Designing a nanobody against an AlpA family regulator

The target was an AlpA family transcriptional regulator from Eubacteriales, or possibly one domain of it.

Target sequence: MKKSIYTSYDELPLLLNVKQLADLLGVSDSSVYELIQEDGFPSLRIGKRIVIPKEELRVWISARTKEVQ

Its site was a largely helical surface bordered by loops, and the binder was a nanobody.

Starting nanobody sequence: QVQLVESGGGSVQAGGSLRLSCAASGSTSNVNAYGWFRQAPGKEREGVAALLVVFGIPYYANSVKGRFTVSLDNAKNTVYLQMNSLKPEDTALYYCAAATPFRLNLLDPSAYDYWGQGTQVTVSA

Co-folded model of the target and the binder:
Amino acid sequence: MKKSIYTSYDELPLLLNVKQLADLLGVSDSSVYELIQEDGFPSLRIGKRIVIPKEELRVWISARTKEVQ
Amino acid sequence: QVQLVESGGGSVQAGGSLRLSCAASGSTSNVNAYGWFRQAPGKEREGVAALLVVFGIPYYANSVKGRFTVSLDNAKNTVYLQMNSLKPEDTALYYCAAATPFRLNLLDPSAYDYWGQGTQVTVSA
């Protein structure tokens, strides 16, 4: 079973890579790549690498889950 | 595996308050969300409140917004539901639930993998 290595917001790195985000959410890397394609998802490209700022991730998740509820 | 044990239920007059507790044990570092659900006689189980653990983001059913507060004490692995301004319509068996993968539909029972046995809340007029 996949498990999260983060227990609080402050423990998150300022920028998460795809694997760190997958671990945080308890989903596969491929699920994260699909998530990144959603409109407004806060990813950045640094060369060929994708990183996700935790501050913008929190805002996006809060807004997206509010819409779904 | 995650085990959940609810406590703090009881009887109270309308307008009163209760605080429910949910002690989580086992592989709790894997939990991404906790939820509170309730089921009244003759009704389907409904979502009441939920908390995204790492982000600390709470969600509430419209019927309880402004009256109920969900919180987590990480040190004790205990989730709380503070229930204020209770109404007879809040009478139900209250369940704690935990989800290990991230899911968006946090007030839907289908989002949750582990369930407690429930604690009864009775609100008299």
């Amino acid at each position: 079973m996949k498990k999260s290595i983060y227990t609080s917001y402050d423990e998150l790195p300022l920028l998460l890579n795809v694997k760190q985000l997958a671990d945080l959410l308890g989903v596969s890397d491929s699920s994260v790549y699909e998530l990144i394609q959603e409109d407004g998802f806060p990813s950045l490209r640094i060369g060929k690498r994708i990183v996700i700022p935790k501050e913008e991730l929190r805002v996006w998740i809060s807004a997206r889950t509010k819409e779904v509820q | 595996q995650v085990q959940l044990v609810e406590s703090g239920g009881g009887s109270v007059q309308a307008g009163g308050s209760l605080r429910l507790s949910c002690a989580a044990s086992g592989s709790t570092s894997n939990v991404n969300a906790y939820g509170w659900f309730r089921q009244a006689p003759g009704k389907e189980r409904e979502g009441v409140a939920a908390l995204l653990v790492v982000f600390g983001i709470p969600y509430y059913a419209n019927s309880v917004k402004g009256r109920f507060t969900v919180s987590l004490d990480n040190a004790k692995n205990t989730v709380y539901l503070q229930m204020n301004s209770l109404k007879p319509e809040d009478t139900a068996l209250y369940y704690c639930a935990a989800a290990t993968p991230f899911r968006l539909n946090l007030l839907d029972p289908s989002a949750y993998d582990y369930w407690g046995q429930g604690t009864q809340v009775t609100v008299s007029a």

Residues are numbered sequentially along each chain, without an antibody numbering scheme. At the start, the binder's CDR2 lay across target Tyr9, Leu24 and Ile61, CDR3 reached from target Leu25 to Gln69, and CDR1 touched the N-terminal end. All structures and binding effects here are computed estimates that only experiments could confirm. Each variant was made from, and compared with, the best design so far, called the incumbent. Every change refers to a binder residue.

The first variant was Leu52→Pro, in CDR2, where the leucine only grazed target Ile61. It was predicted to impair binding, and the starting design remained the incumbent. No reliable bound arrangement emerged. Proline restricts the backbone and cannot donate a hydrogen bond, so it may have distorted the loop.

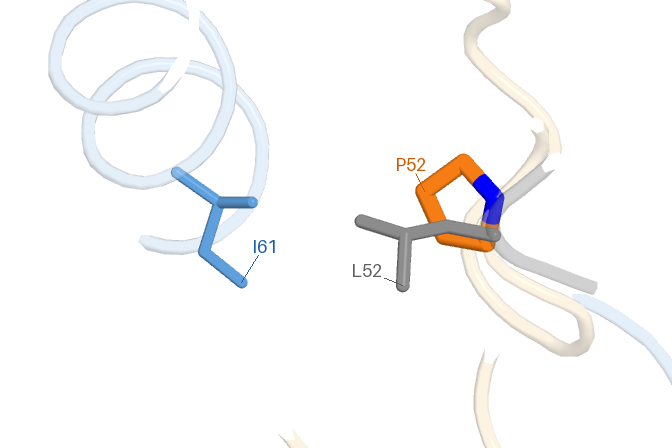
Leu52→Pro near target Ile61, with the old side chain in gray, the new one in orange and target residues in blue. Throughout, dashed lines are the polar contacts of just the one model drawn; the text follows the consensus of the predictions, so the two can differ.

Leu104→Phe replaced a CDR3 residue that packed against target Arg64, Thr65 and Val68 and hydrogen-bonded through its backbone to Gln69. Predicted affinity was higher, and the change was kept. The ring preserved those contacts and also reached target Leu35 and Trp60, probably covering a hydrophobic patch that leucine was too short to fill.

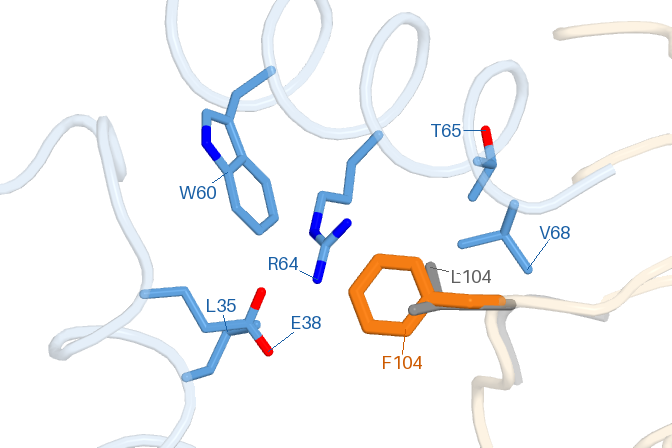
Leu104→Phe among target Leu35, Trp60, Arg64, Thr65 and Val68.

Next came Ile57→Leu + Thr100→Lys. In CDR2, Ile57 rested on target Ser62, while in CDR3, Thr100 brushed target Leu25. The pair was predicted to improve binding, and both were carried forward. The new leucine added packing against target Arg58, whereas the lysine stayed at the margin. Binder Asn32 also gained a hydrogen bond to the backbone of target Leu24. Neither change could be credited separately.

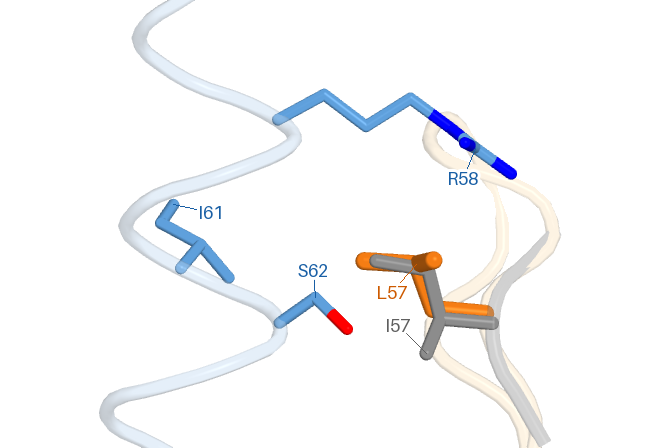
Ile57→Leu beside target Arg58, Ile61 and Ser62.

Leu57→Gln + Leu106→His altered the leucine lying on target Arg58 and Ser62, along with a CDR3 leucine that touched target Thr65 and bonded through its backbone to Gln69. Predicted affinity was much lower, so the incumbent stood. The complex could not be modelled with confidence. Replacing both nonpolar side chains with polar ones may have made them costlier to bury.

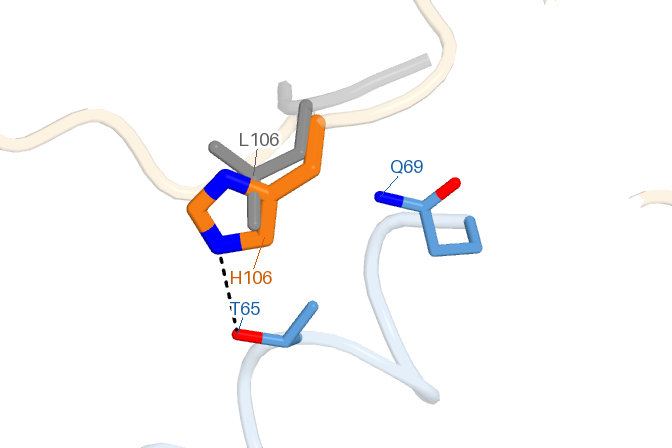
Leu106→His near target Thr65 and Gln69.

In CDR1, Asn32→Arg changed a residue that hydrogen-bonded to the backbone of target Leu24 and Leu25 and packed against Leu25. This was predicted to improve binding and gave a new incumbent. Arginine bonded to the backbone of target Asp23 and Leu24 and lay against Leu25 and Gly26. Backbone carbonyls are exposed where a helix ends, and a long, positively charged hydrogen-bond donor was probably well suited to them.

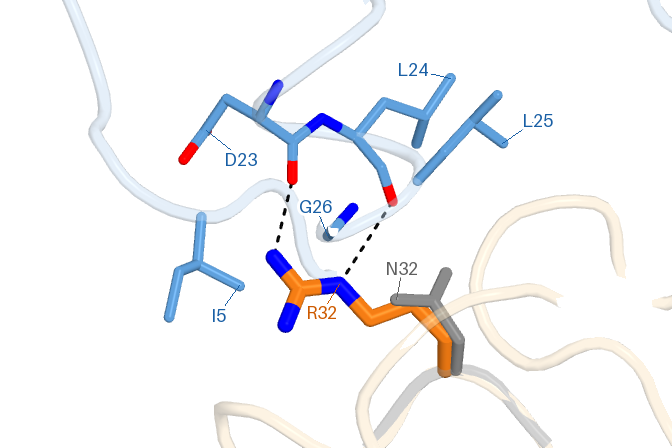
Asn32→Arg beside target Asp23, Leu24, Leu25 and Gly26.

The following variant combined Phe55→Trp + Pro58→Thr + Asn105→Arg. In CDR2, Phe55 sat among target Tyr9, Leu24, Leu57, Arg58 and Ile61, with a backbone hydrogen bond to Arg58. Binder Pro58 made no lasting contact, and Asn105 in CDR3 skimmed target Val68 and Gln69. Predicted affinity was higher, and all three changes were retained. Tryptophan kept the phenylalanine's contacts and extended to target Leu25, while the other two positions stayed peripheral. Fuller packing was a plausible cause, although the variant did not isolate it.

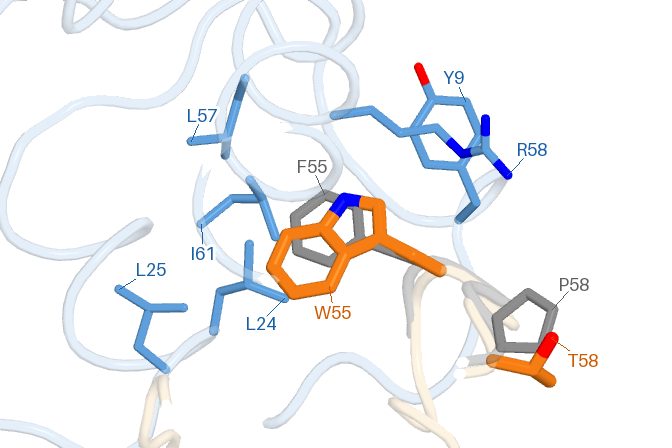
Phe55→Trp + Pro58→Thr, shown with target Tyr9, Leu24, Leu25, Leu57, Arg58 and Ile61.

Arg32→Leu exchanged the side chain bonded to the backbone of target Asp23 and Leu24 for a nonpolar one. It was predicted to impair binding severely and was discarded. Leucine still touched target Leu25 but lost the hydrogen bonds and the contact with Gly26, suggesting that hydrophobic packing alone was not enough here.

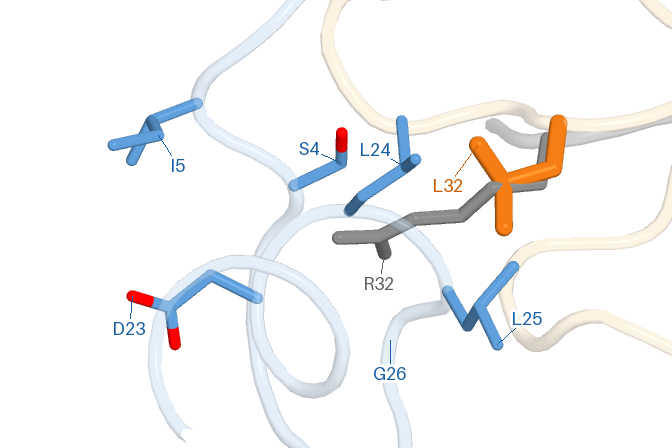
Arg32→Leu near target Asp23, Leu24, Leu25 and Gly26.

Arg32→Ile + Val54→Asp + Tyr59→Asn changed the same arginine together with two CDR2 residues. Val54 packed against target Thr7, Leu12 and Leu24 and formed a backbone-to-backbone hydrogen bond with Tyr9. Tyr59 hydrogen-bonded to target Thr65 and lay along Thr65, Lys66 and Gln69. Predicted affinity fell steeply, leaving the incumbent in place. No dependable complex was obtained. The loss of arginine's bonds, a charge among leucines and the removal of the tyrosine ring could each have contributed.

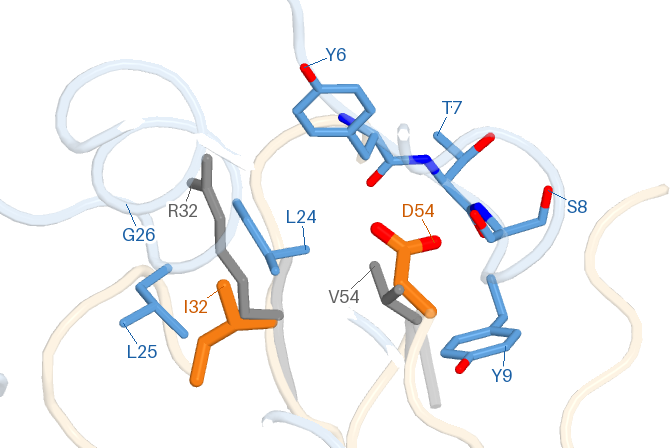
Val54→Asp + Arg32→Ile, laid onto the incumbent's pose, with target Thr7, Tyr9, Leu24 and Leu25.

In Asn30→Phe + Leu57→Asp + Leu106→Tyr, the original residues touched target Ile5 from CDR1, packed on target Ser62, and made a backbone bond to target Gln69, respectively. The combination was predicted to impair binding greatly and was dropped. Aspartate formed a salt bridge with target Arg58, and tyrosine kept the backbone bond, but phenylalanine found no steady partner. Binder Tyr59 also lost its hydrogen bond to target Thr65. The new ion pair apparently did not make up for the losses.

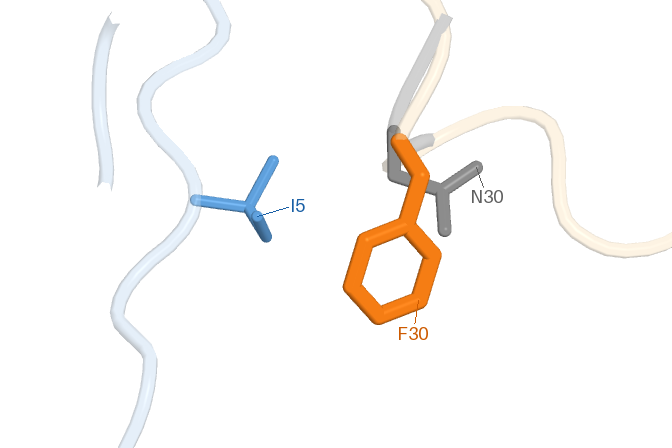
Asn30→Phe near target Ile5.

Ser29→Asn + Leu57→Val + Phe104→Tyr involved a CDR1 serine that grazed target Ile5, the leucine on target Ser62, and the ring against target Leu35, Trp60, Arg64 and Thr65. Predicted affinity was far lower, and none of the changes was kept. Asparagine remained marginal and valine still touched Ser62, but tyrosine lost Leu35 and Trp60. Its hydroxyl may have been poorly accommodated in that patch, though the other changes could share the blame.

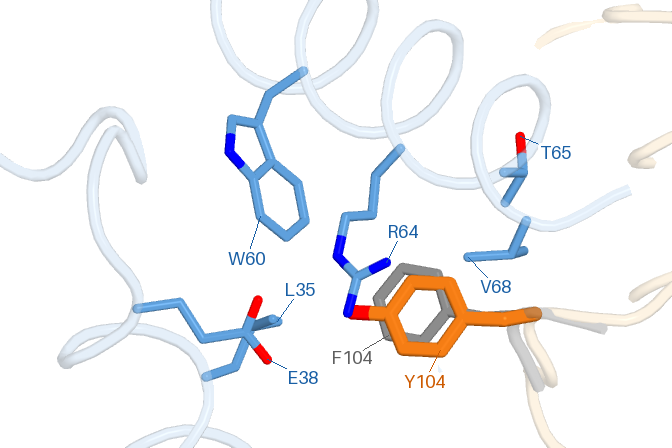
Phe104→Tyr among target Leu35, Trp60, Arg64 and Thr65.

Lys100→Asn changed a CDR3 residue with only a glancing contact to target Leu25. The variant was predicted to impair binding sharply and was rejected. Both the asparagine and binder Arg32 hydrogen-bonded to the backbone of target Lys2. Meanwhile, binder Arg32, Trp55 and Phe102 lost their packing on target Gly26, Leu25 and Ile61, respectively. The lysine's own contacts did not explain so large an effect, which may have come from this wider rearrangement.

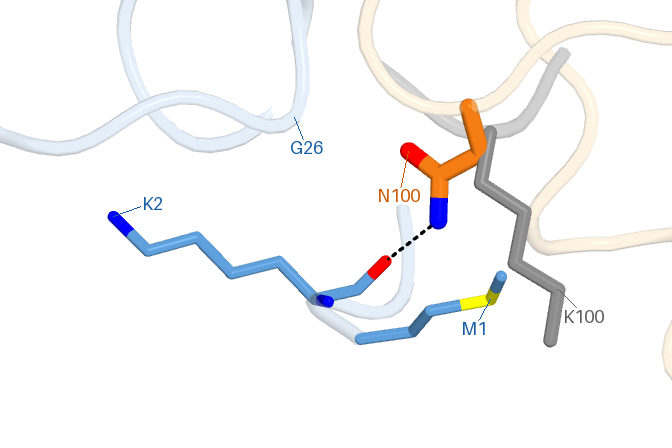
Lys100→Asn with target Met1, Lys2 and Gly26.

Arg32→His placed a polar ring where arginine had bonded to the backbone of target Asp23 and Leu24. Predicted affinity was much lower, and arginine stayed. Histidine bonded to Leu24 and packed against Leu24 and Leu25, but reached neither Asp23 nor Gly26. Together with the asparagine and leucine results, this suggested that arginine's length, and perhaps its charge, mattered beyond simple hydrogen bonding.

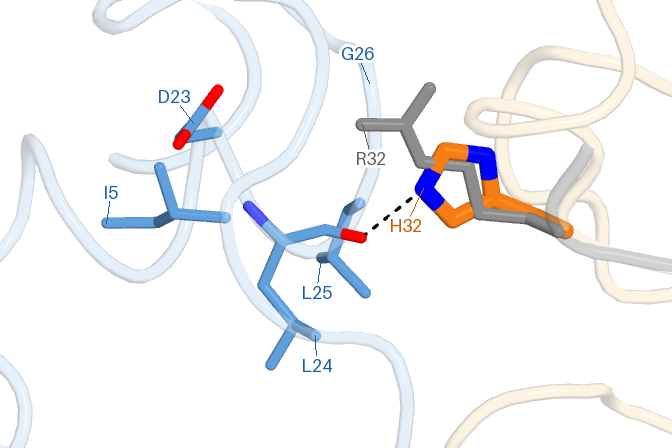
Arg32→His beside target Asp23, Leu24, Leu25 and Gly26.

Trp55→Phe + Phe104→Leu restored two starting residues, replacing the indole in the hollow around target Leu24, Leu25 and Ile61 and the ring against target Leu35 and Trp60. This was predicted to impair binding, so the incumbent was unchanged. Phe55 no longer met target Leu25, and Leu104 packed only on target Arg64, although both kept their backbone bonds. The result fitted the earlier gain from Phe104 but left the tryptophan's own share unresolved.

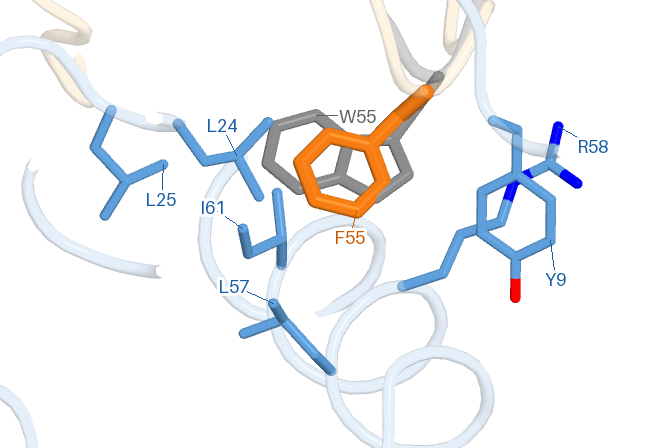
Trp55→Phe among target Tyr9, Leu24, Leu25, Leu57, Arg58 and Ile61.

Arg105→His altered a CDR3 residue that lightly brushed target Val68 and Gln69. Predicted affinity was lower, and the change was not adopted. Histidine was equally peripheral, so its direct contacts offered no explanation. Elsewhere, binder Trp55 traded target Leu25 for Leu12, hinting at an indirect effect.

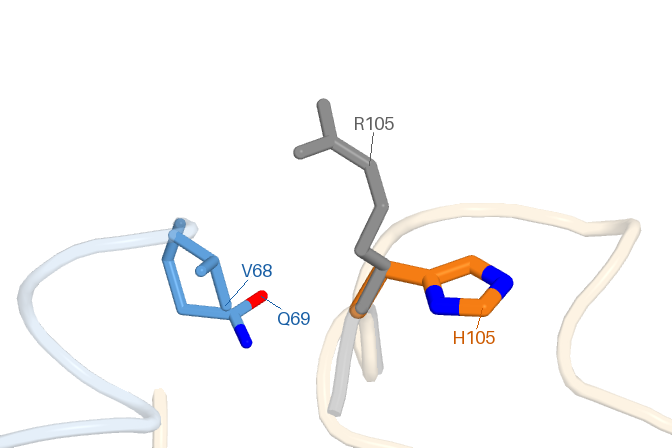
Arg105→His near target Val68 and Gln69.

Ser29→Thr + Val54→Glu paired a change at the serine grazing target Ile5 with one at the valine nestled against target Thr7, Leu12 and Leu24. It was predicted to impair binding substantially and was set aside. Threonine made no stable contact. Glutamate kept only Leu24 and lost the backbone bond to target Tyr9. A charge in this largely nonpolar niche was the likelier cause, though it was not tested alone.

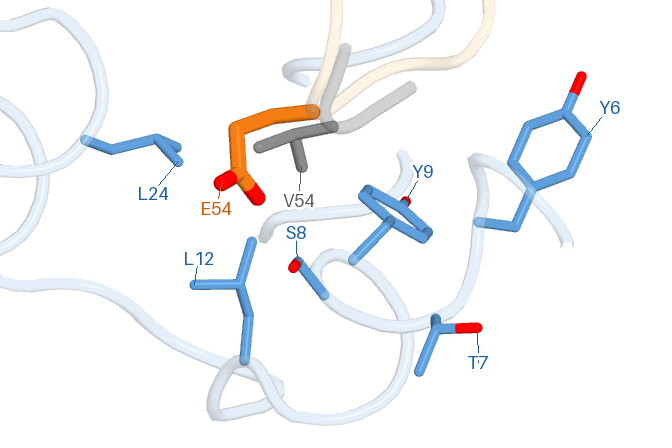
Val54→Glu with target Thr7, Tyr9, Leu12 and Leu24.

In Leu52→Lys + Leu107→Met, the first leucine was barely in reach of target Ile61, and the second, in CDR3, made a backbone hydrogen bond to target Gln69. Predicted affinity dropped a long way, and both leucines were retained. Lysine packed against target Ile61 and Thr65, while methionine lost the bond to Gln69. Bringing a charge against Ile61 and loosening the CDR3 attachment may both have been costly.

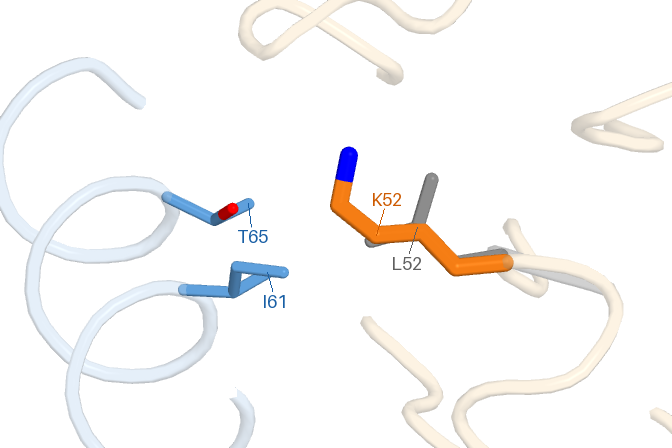
Leu52→Lys beside target Ile61 and Thr65.

Val54→Leu + Phe102→Leu + Phe104→Tyr changed the valine beside target Leu12 and Leu24, the ring on target Leu35 and Trp60, and Phe102 in CDR3. Phe102 packed against target Leu25, Ile61 and Thr65 and paired its backbone with that of Leu25. The set was predicted to impair binding heavily and was not carried forward. No trustworthy bound arrangement was found. The substitutions were chemically conservative, so shape may have mattered, but their effects could not be separated.

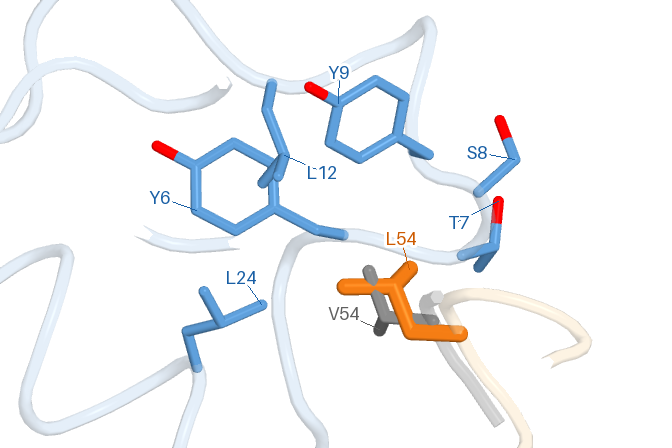
Val54→Leu near target Thr7, Tyr9, Leu12 and Leu24.

Ser29→Glu + Leu57→Val + Tyr59→Gln altered the serine near target Ile5, the leucine on target Ser62, and the tyrosine along target Thr65, Lys66 and Gln69. Predicted affinity was far lower, and the incumbent held. Glutamate had no steady partner, while valine and glutamine kept their predecessors' contacts. However, binder Phe102 lost target Thr65, and binder Leu106 lost its bond to Gln69. The smaller CDR2 side chains may have supported the neighboring CDR3 less well.

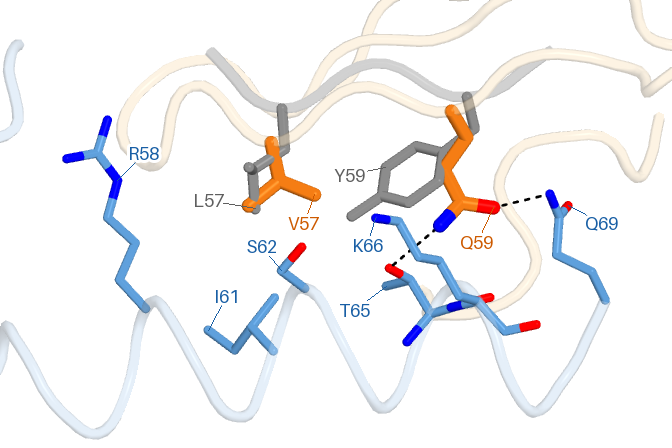
Tyr59→Gln + Leu57→Val with target Arg58, Ser62, Thr65, Lys66 and Gln69.

Leu57→Gln, this time alone, changed the binder residue resting on target Ser62. It was predicted to impair binding, and leucine was kept. Glutamine still touched Ser62, but binder Tyr59 and Phe102 lost their hydrogen bond and packing, respectively, to target Thr65. Leucine may have helped seat these neighbors against the helix.

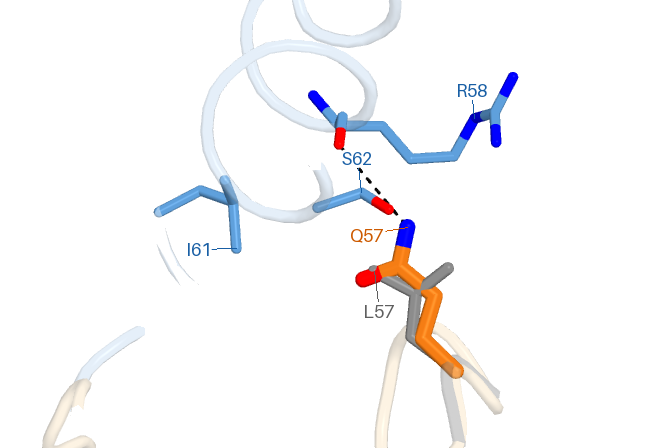
Leu57→Gln beside target Arg58, Ile61 and Ser62.

The best design overall carried Asn32→Arg + Phe55→Trp + Ile57→Leu + Pro58→Thr + Thr100→Lys + Leu104→Phe + Asn105→Arg. Its predicted affinity was much higher than that of the starting design, and its interface was modelled with confidence.

Final nanobody sequence: QVQLVESGGGSVQAGGSLRLSCAASGSTSNVRAYGWFRQAPGKEREGVAALLVVWGLTYYANSVKGRFTVSLDNAKNTVYLQMNSLKPEDTALYYCAAAKPFRFRLLDPSAYDYWGQGTQVTVSA

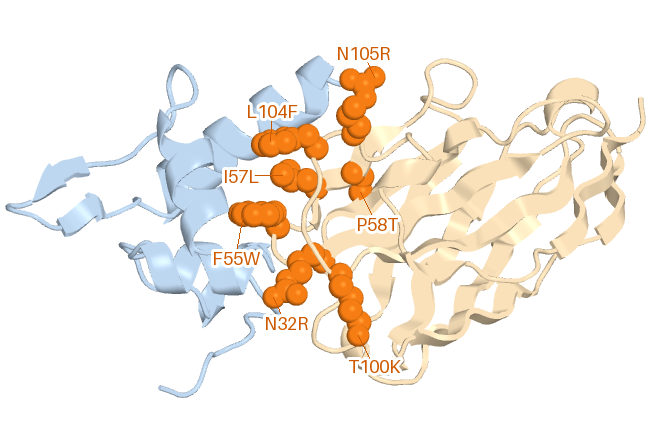
The final complex, with the target in pale blue, the binder in pale orange and side chains that differ from the start as orange spheres.

For this target, the predictions favored an aromatic core with hydrogen bonds at its edges. The clearest preferences were phenylalanine at binder position 104, reaching target Leu35 and Trp60, and arginine at binder position 32, reaching the backbone of target Asp23 and Leu24. Binder Trp55 and Phe102 covered the surface around target Leu25 and Ile61, with compact, nonpolar Val54 beside target Leu12 and Leu24, although their contributions were never isolated. Binder Leu57 and Tyr59 lay along the target helix bearing Ser62 and Thr65, and the CDR3 backbone at positions 104, 106 and 107 held target Gln69.

The predictions disfavored leucine or histidine at binder position 32, proline at 52 and glutamine at 57. Acidic residues at 54 and tyrosine at 104 also fared poorly, though only in combination with other changes. Binder Lys100 and Arg105 were favored over asparagine and histidine, respectively, despite making little contact, so even residues at the rim should not be assumed free to vary.